# Pairing a minibinder with an acidic β-sheet edge

An exposed β-strand offers backbone hydrogen bonds to a partner, but the partner must also suit the side chains around it. At this site on a secretion system C-terminal sorting domain-containing protein from the Bacteroidota/Chlorobiota group, those included both charged glutamates and flat aromatic rings. A 72-residue minibinder had to accommodate the two together. All structures and binding outcomes described here were computed, not measured.

Target sequence: MKSNINGVLTEYKLGQNYPNPFNPSTKINFSLPERLFISLKIFNSLGEEIETLLNEEFEKGSYEYEWNAANLPSGIYFYKLQTDSFTETKKMILLK

Starting binder: SNYEEYEIRIPGHLVIVRFDLDRPPSTVWIYRLRRKGGRPELTRLRATMSHESIERVRRRYEREKREAERRQ

Folding the sequences together gives this model.
């Protein structure tokens, strides 16, 4: 059984998107230390939720989500990773 | 590369799951293609996880496939 990777435990992490600024695609990295229900949501500069990218149960691991924002205007956006015990928000810049 | 791929038809969209089995921890690529307002939308997710977690992901998608087929 290979449930552990040499004693390294994955921790909660929400990475800065790359590239940033982006046009029109970017990658959002995150990691989960255990299996749990998560949401990953996008907000505009007014704080309005404009899209839910993920809203389901995920296994322990490291993840890279590719997001395409081709149908959104240039501007400042925020992405939020949320679980029962972890919440983090980061800023990204769409520059078409 | 040595990998395994599944095509899973779910109501309203198509899911392709690819497992890269060359080395632990394994990589899983999950592609979801669906129509949103008549326009195709592609979602791509890459994950690195243990073999045990890979098996849970595989079982989940197999279950979702069976449920989708049952509803049709």
């Amino acid at each position: 059984m290979k449930s552990n990777i040499n004693g390294v435990l994955t921790e909660y992490k929400l990475g800065q998107n790359y590239p940033n600024p982006f046009n029109p695609s970017t990658k959002i990295n995150f990691s989960l230390p255990e299996r749990l229900f998560i949401s990953l949501k996008i907000f505009n500069s007014l704080g309005e939720e404009i899209e839910t990218l993920l809203n389901e149960e995920f296994e322990k691991g490291s993840y890279e989500y590719e997001w395409n924002a081709a149908n959104l205007p240039s501007g400042i956006y925020f992405y939020k990773l949320q679980t029962d015990s972890f919440t983090e928000t980061k800023k990204m810049i769409l520059l078409k | 590369s040595n990998y395994e791929e599944y095509e899973i038809r779910i109501p309203g969209h198509l899911v392709i799951v690819r497992f890269d089995l060359d080395r632990p921890p394994s990589t899983v690529w999950i592609y979801r293609l669906r129509r949103k307002g008549g326009r195709p939308e592609l979602t791509r997710l890459r994950a690195t996880m243990s073999h045990e977690s890979i098996e849970r992901v595989r079982r989940r998608y197999e279950r979702e496939k069976r449920e989708a087929e049952r509803r049709q």

In the starting model, the binder's fourth strand paired with the backbone of target Ser62, Glu64 and Glu66. Binder Thr43, Leu45, Ala47 and Met49 lay against the aromatic patch of target Phe58, Tyr63 and Tyr65, while the third strand and the helix supplied salt bridges. Each trial was compared with the baseline, the best design up to that point.

## The paired strand and the helix

Trial 1 combined T48E in the fourth strand with R60K in the helix, and the modelled interaction got stronger. Binder Glu48 kept threonine's backbone hydrogen bond to target Ser62, and Lys60 kept arginine's salt bridge to target Glu56. The new contact lay elsewhere, a salt bridge from binder Lys36 to target Glu51, so the benefit may have been indirect. Both replacements entered the baseline.

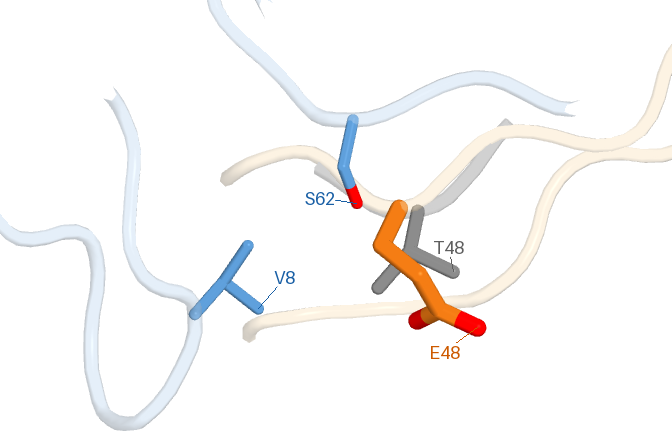
T48E near target Val8 and Ser62, with the old side chain in gray, the new one in orange and target residues in blue. Each close-up shows one of several predicted models, with close polar atoms joined by dashes; some don't hold up in repeat predictions, and the text doesn't count them.

Trial 2, A47M with M49N in the fourth strand, was strongly disfavored by the calculation. Binder Ala47 had rested on target Tyr63, and Met49 on Tyr63 and Glu59, but the variant could not be placed reliably. Methionine may have crowded the alanine's space, or the shorter, polar asparagine may have left the ring poorly covered. The baseline stood.

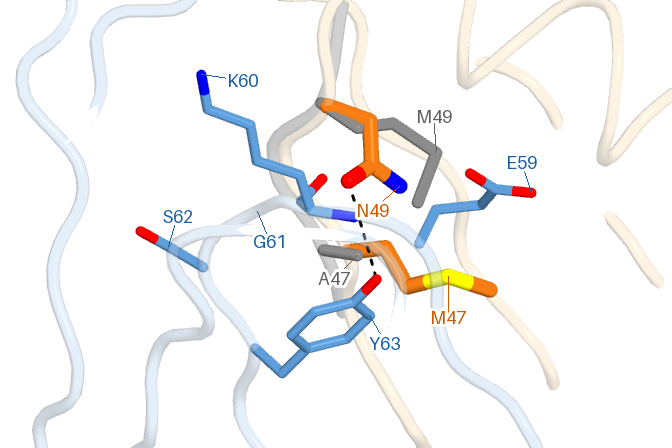
M49N and A47M beside target residues Glu59 through Tyr63.

Trial 3 paired R34E in the third strand with V57D in the helix and gave a much poorer predicted binder. Binder Arg34 had only grazed target Glu51 and Thr52, and Val57 had grazed Glu59. No dependable complex emerged, plausibly because both replacements brought negative charge toward glutamates. Neither was kept.

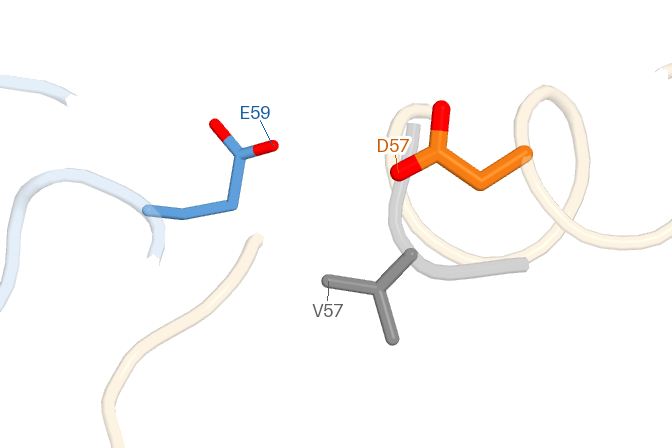
V57D near target Glu59, with the variant laid onto the earlier design's pose.

With P25K in the third strand and S53Y in the helix, trial 4 was far less likely to bind, by the model. Binder Pro25 had packed against target Asn6, and Ser53 against Glu59; the variant's contacts were uncertain. A tyrosine ring may have been too bulky where serine met the target, though the lysine could also have been responsible. Both were discarded.

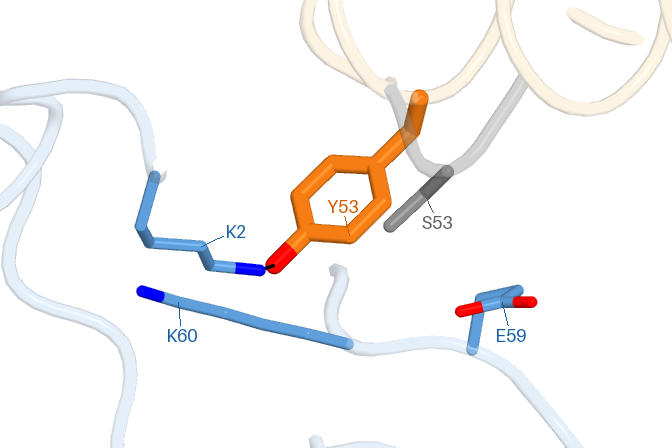
S53Y with target Lys2, Glu59 and Lys60.

## Charged positions around the aromatic patch

Trial 5 introduced E41P in the fourth strand and K60L in the helix, which were predicted to destabilize the complex severely. Binder Glu41 had sat near the like charge of target Glu51, and Lys60 had formed a salt bridge with Glu56. The model found no convincing arrangement. Proline removed a possible repulsion but lacks the backbone NH that strands use for pairing, and leucine cannot form a salt bridge. The baseline was retained.

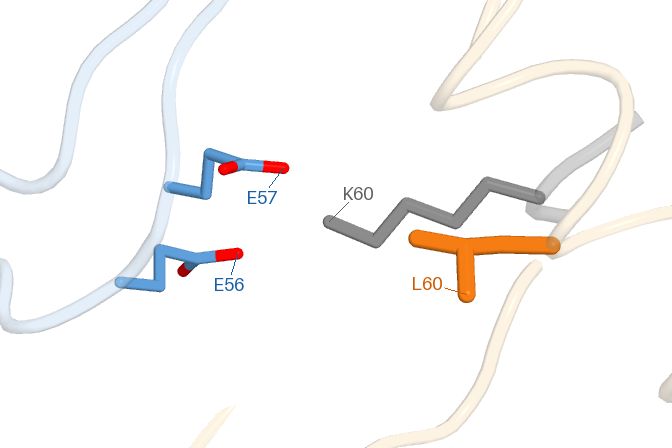
K60L near target Glu56 and Glu57, superimposed on the earlier design's pose.

In trial 6, R44H and M49D in the fourth strand joined K60N in the helix, and the modelled interaction became much weaker. Binder Arg44 had met target Glu66 through backbone pairing, packing and a salt bridge. Met49 had covered target Glu59 and Tyr63, and Lys60 had paired with Glu56. Removing two positive charges while adding a negative one probably suited this acidic surface badly. The variant had no reliable placement and was dropped.

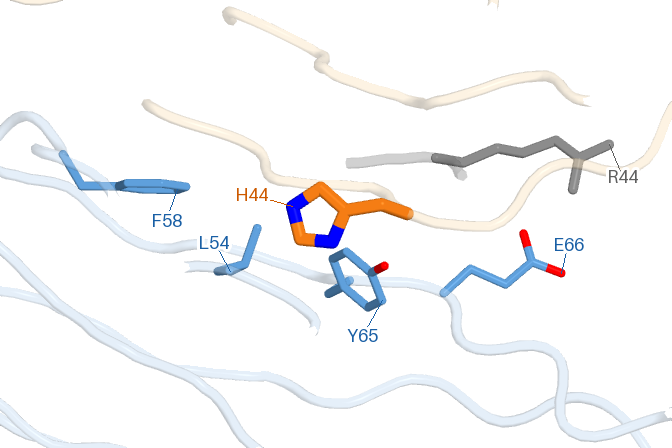
R44H with target Leu54, Phe58, Tyr65 and Glu66, overlaid on the earlier design's pose.

The calculation also heavily disfavored trial 7, A47Y in the fourth strand with V57A in the helix. Binder Ala47 had packed on target Tyr63, whereas Val57 had hardly reached Glu59. The new contacts could not be established, but a second enlargement at position 47 had now fared badly, suggesting limited room against the ring. Neither replacement was adopted.

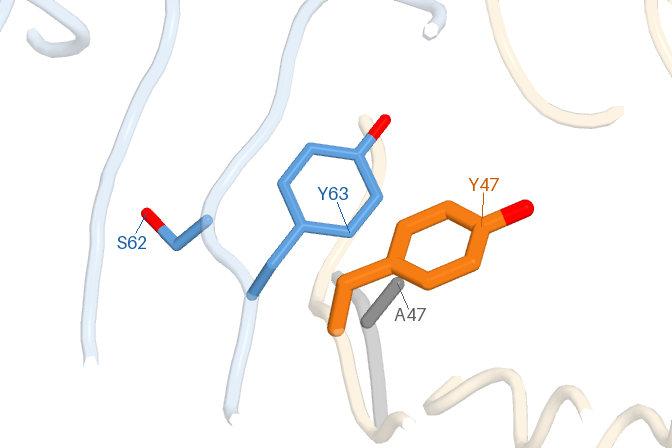
A47Y next to target Ser62 and Tyr63.

Trial 8 placed E41R and L45K in the fourth strand, making a far poorer predicted binder that was set aside. Arginine in place of binder Glu41 might have complemented target Glu51. Leu45, however, had nestled among target Phe58, Tyr63 and Tyr65, where burying a lysine's charge would be costly. That was the likelier cause, although the model gave no trustworthy complex to confirm it.

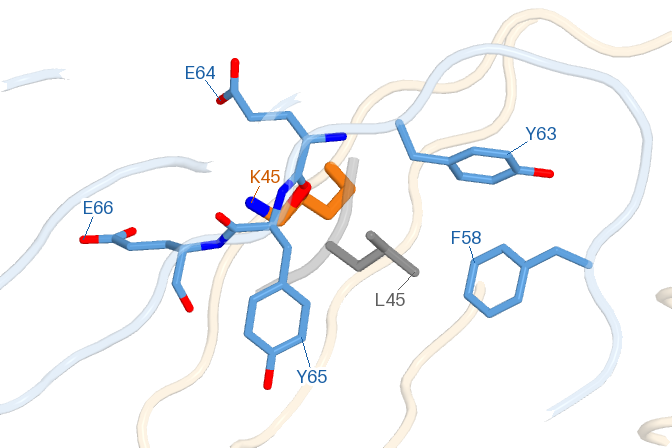
L45K among target Phe58, Tyr63, Glu64, Tyr65 and Glu66.

## The strand positions facing target Glu51 and Glu64

Trial 9 combined R34E with R46L in the fourth strand and was much less likely to bind, by the model. Binder Arg46 had paired with the backbone of target Glu64, packed against it and formed a salt bridge. Leucine removed that positive charge, while Glu34 again put an acid near target Glu51. The binder's position became uncertain, and the baseline stayed.

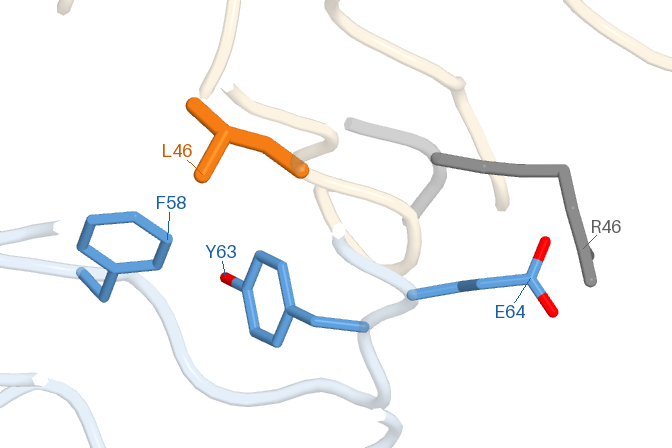
R46L with target Phe58, Tyr63 and Glu64, laid onto the earlier design's pose.

For trial 10, E41Q with R46E, the prediction was a greatly destabilized complex. Glutamine neutralized the binder's charge near target Glu51, but Glu46 put an acid where arginine had attracted target Glu64. Repulsion there was a reasonable inference, though no well-defined complex was available to inspect. Both replacements were rejected.

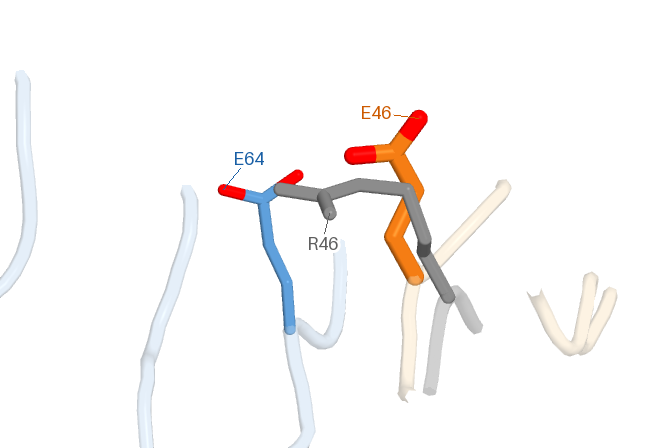
R46E opposite target Glu64, superimposed on the earlier design's pose.

Trial 11 brought together P25I, R46K and S53A, and the modelled interaction got much stronger. Binder Ile25 packed on target Val8, a hydrophobic partner, where proline had touched Asn6. In the helix, Ala53 kept serine's packing on target Glu59 with a small, helix-favoring side chain. Lys46 retained the backbone bond to target Glu64 and a positive charge, but lost arginine's packing and salt bridge, so these were evidently dispensable here. No single replacement could be credited, and all three entered the baseline.

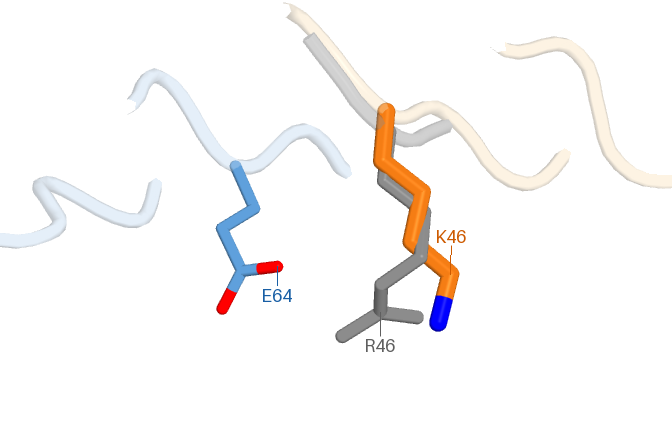
R46K opposite target Glu64.

## The rim of the interface

Trial 12, P24D in a loop with I54G in the helix, produced a better predicted binder. Binder Asp24 only brushed target Asn6, on which proline had packed, and position 54 had no steady target contact before or after. Binder Met49 also lost its packing on target Tyr63. These contacts did not explain the gain, but both replacements were carried forward.

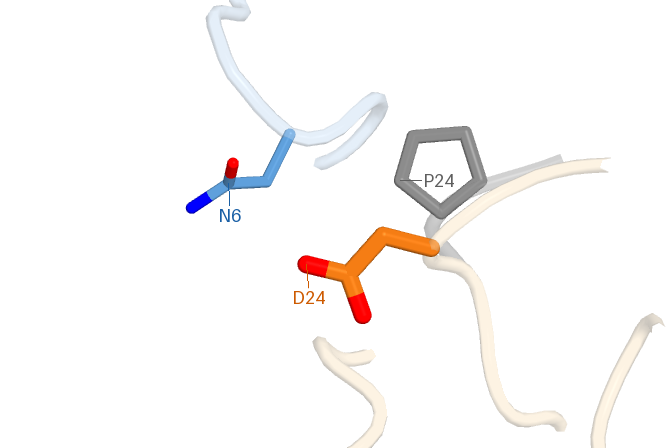
P24D beside target Asn6.

Trial 13 made K36R in the third strand together with E41Q, leaving predicted binding about the same. Like lysine, binder Arg36 formed a salt bridge with target Glu51 and hydrogen bonds to Asn71 and the Asn68 backbone, though it no longer packed on Asn71. Gln41 shed the like charge near target Glu51 and lightly touched Asn68 and Asn71. Binder Arg34 traded its Glu51 salt bridge for a hydrogen bond to the target Leu53 backbone. The baseline was kept. Tolerance of E41Q here pointed toward R46E as the problem in trial 10, although the baselines differed.

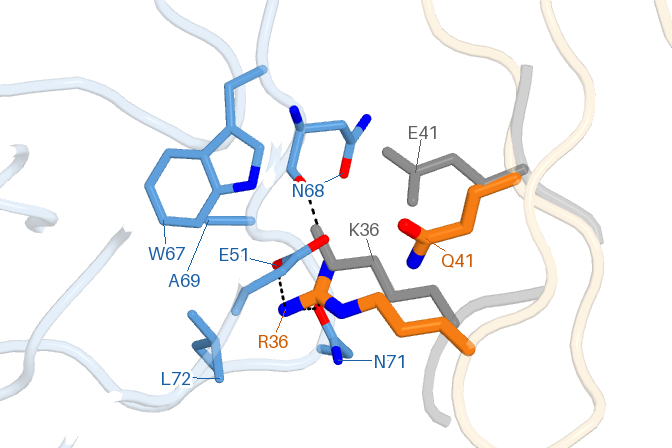
K36R and E41Q with target Glu51, Trp67, Asn68, Ala69, Asn71 and Leu72.

In trial 14, F19Y in the second strand and K46R were neither favored nor disfavored by the calculation. Binder position 19 stayed out of steady contact with the target. Arg46 kept the backbone bond to target Glu64 and restored the salt bridge, while Ile25 regained packing on target Val8. Either basic residue therefore seemed acceptable at position 46, and the baseline did not change.

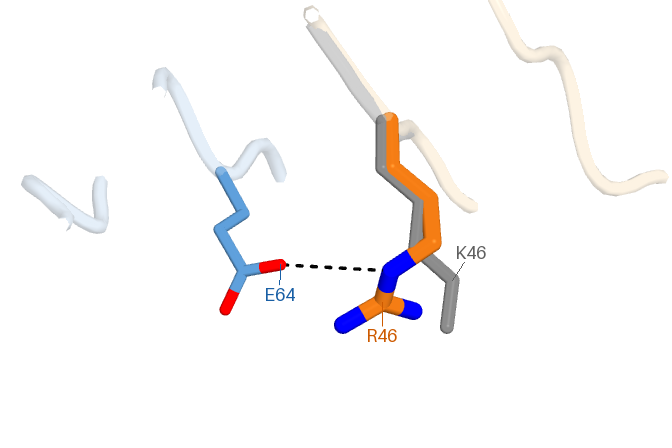
K46R facing target Glu64.

Trial 15 combined K36R, L42I in the fourth strand and K60R, with little effect on the modelled interaction. Binder Arg36 again kept lysine's polar contacts while losing the packing on target Asn71. Neither residue at position 42 steadily contacted the target, and arginine at 60, like lysine in this baseline, only skimmed target Glu56 and Glu57. Binder Arg44 lost its salt bridge to target Glu66 without evident net cost. These conservative replacements were not retained.

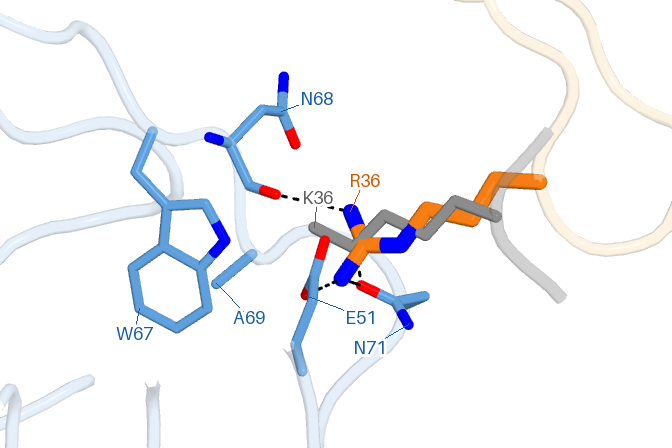
K36R with target Glu51, Trp67, Asn68, Ala69 and Asn71.

## The aromatic patch and its neighbors

Trial 16 put E41F, L45F and A47S into the fourth strand and was strongly disfavored by the calculation. Binder Phe41 packed on target Asn68, and Ser47 remained against Tyr63. Phe45 kept leucine's aromatic partners and also reached target Phe30, Leu54 and Glu64, while Met49 returned to Tyr63. However, the salt bridges from binder Arg32 to target Glu56 and from Arg34 to Glu51 disappeared, as did the hydrogen bond from Lys36 to target Asn71. The added bulk may have shifted the binder at the expense of polar contacts. The baseline stood.

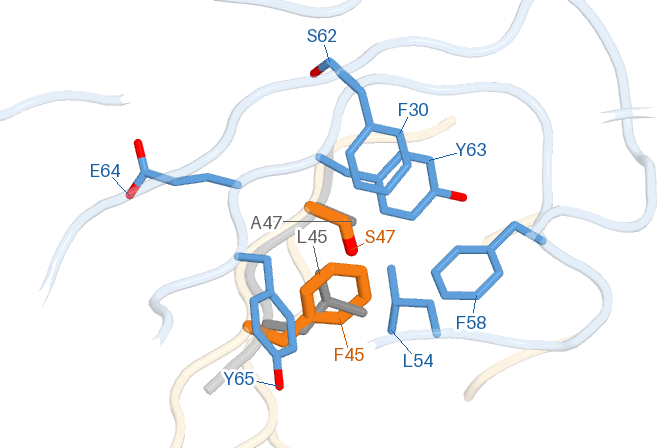
L45F and A47S with target Phe30, Leu54, Phe58 and Ser62 through Tyr65.

Trial 17, R34K with A47S, was far less likely to bind, by the model, and was discarded. Binder Arg34 had formed a salt bridge with target Glu51, and Ala47 had packed on Tyr63; the variant had no credible placement. Lysine preserved the charge but shortened the reach, and serine put a hydroxyl against the ring. Because serine is small, crowding alone could not account for every result at position 47, which may have needed to be nonpolar as well.

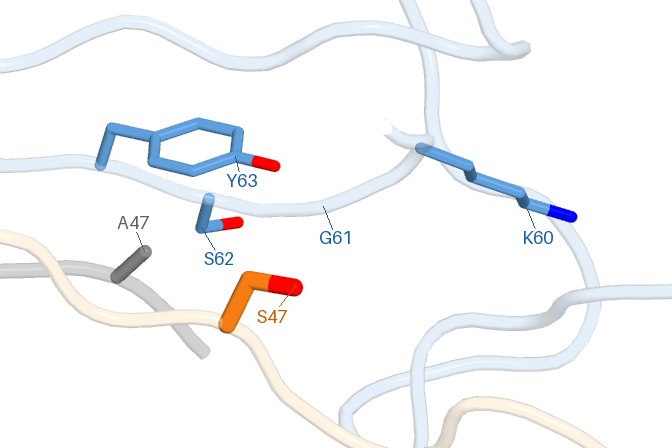
A47S beside target Lys60, Gly61, Ser62 and Tyr63.

Trial 18 paired E48Q with R56I in the helix and gave an equally good predicted binder, within the model's judgment. Binder Gln48 kept the backbone bond to target Ser62. Ile56 still packed on target Glu59, losing both arginine's salt bridge to it and the like charge near target Arg35, effects that may have offset each other. Binder Lys36 and Met49 lost their packing on target Asn71 and Glu59, respectively. The baseline was unchanged.

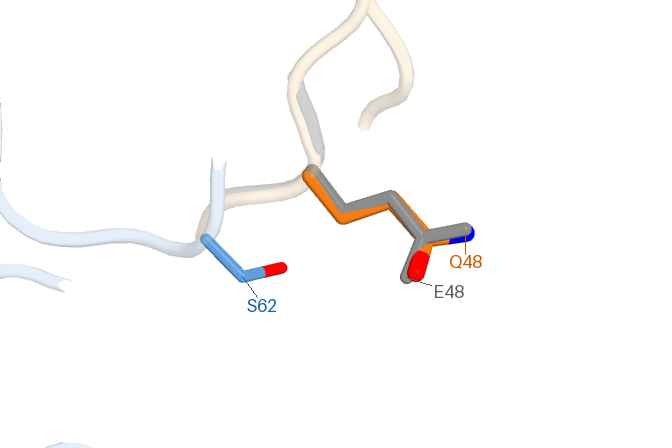
E48Q opposite target Ser62.

## The complete interface

The best design came from trial 12 and carried P24D, P25I, R46K, T48E, S53A, I54G and R60K. It was a far better predicted binder than the start, with a confidently modelled interface.

Final binder: SNYEEYEIRIPGHLVIVRFDLDRDISTVWIYRLRRKGGRPELTRLKAEMSHEAGERVRRKYEREKREAERRQ

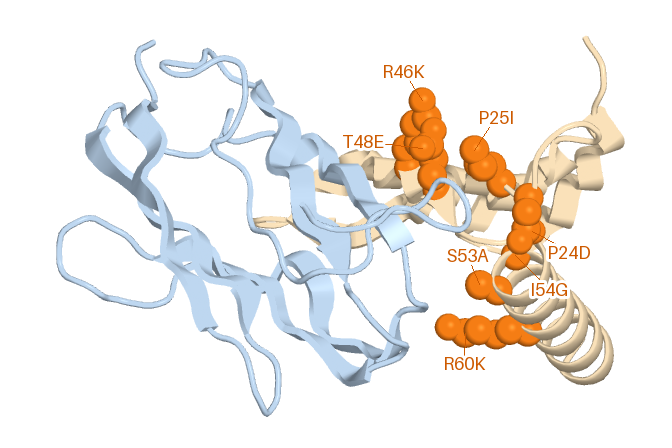
The whole final complex, with the target in pale blue, the binder in pale orange and side chains that differ from the start as orange spheres.

The predictions favored a strand whose positions 44, 46 and 48 paired with the backbone of target Glu66, Glu64 and Ser62. Position 46 accepted lysine or arginine, and position 48 accepted threonine, glutamate or glutamine. Against the aromatic patch, they favored Thr43, a moderately sized hydrophobic Leu45 and a small, nonpolar Ala47. Binder Met49 and the compact Ala53 packed on target Glu59.

Around this core, the calculation favored basic side chains: Arg32 toward target Glu56, Arg34 and a lysine or arginine at 36 toward Glu51, Arg44 toward Glu66, and a basic residue at 60. Extra salt bridges did not necessarily help, and binder Arg56 was replaceable. The disfavored designs suggested avoiding acids at 34, 46, 49 and 57, charge or extra bulk at 45, larger or polar residues at 47, a large ring at 53, and proline in the pairing strand. Since replacements always came in groups, each of these preferences remained an inference.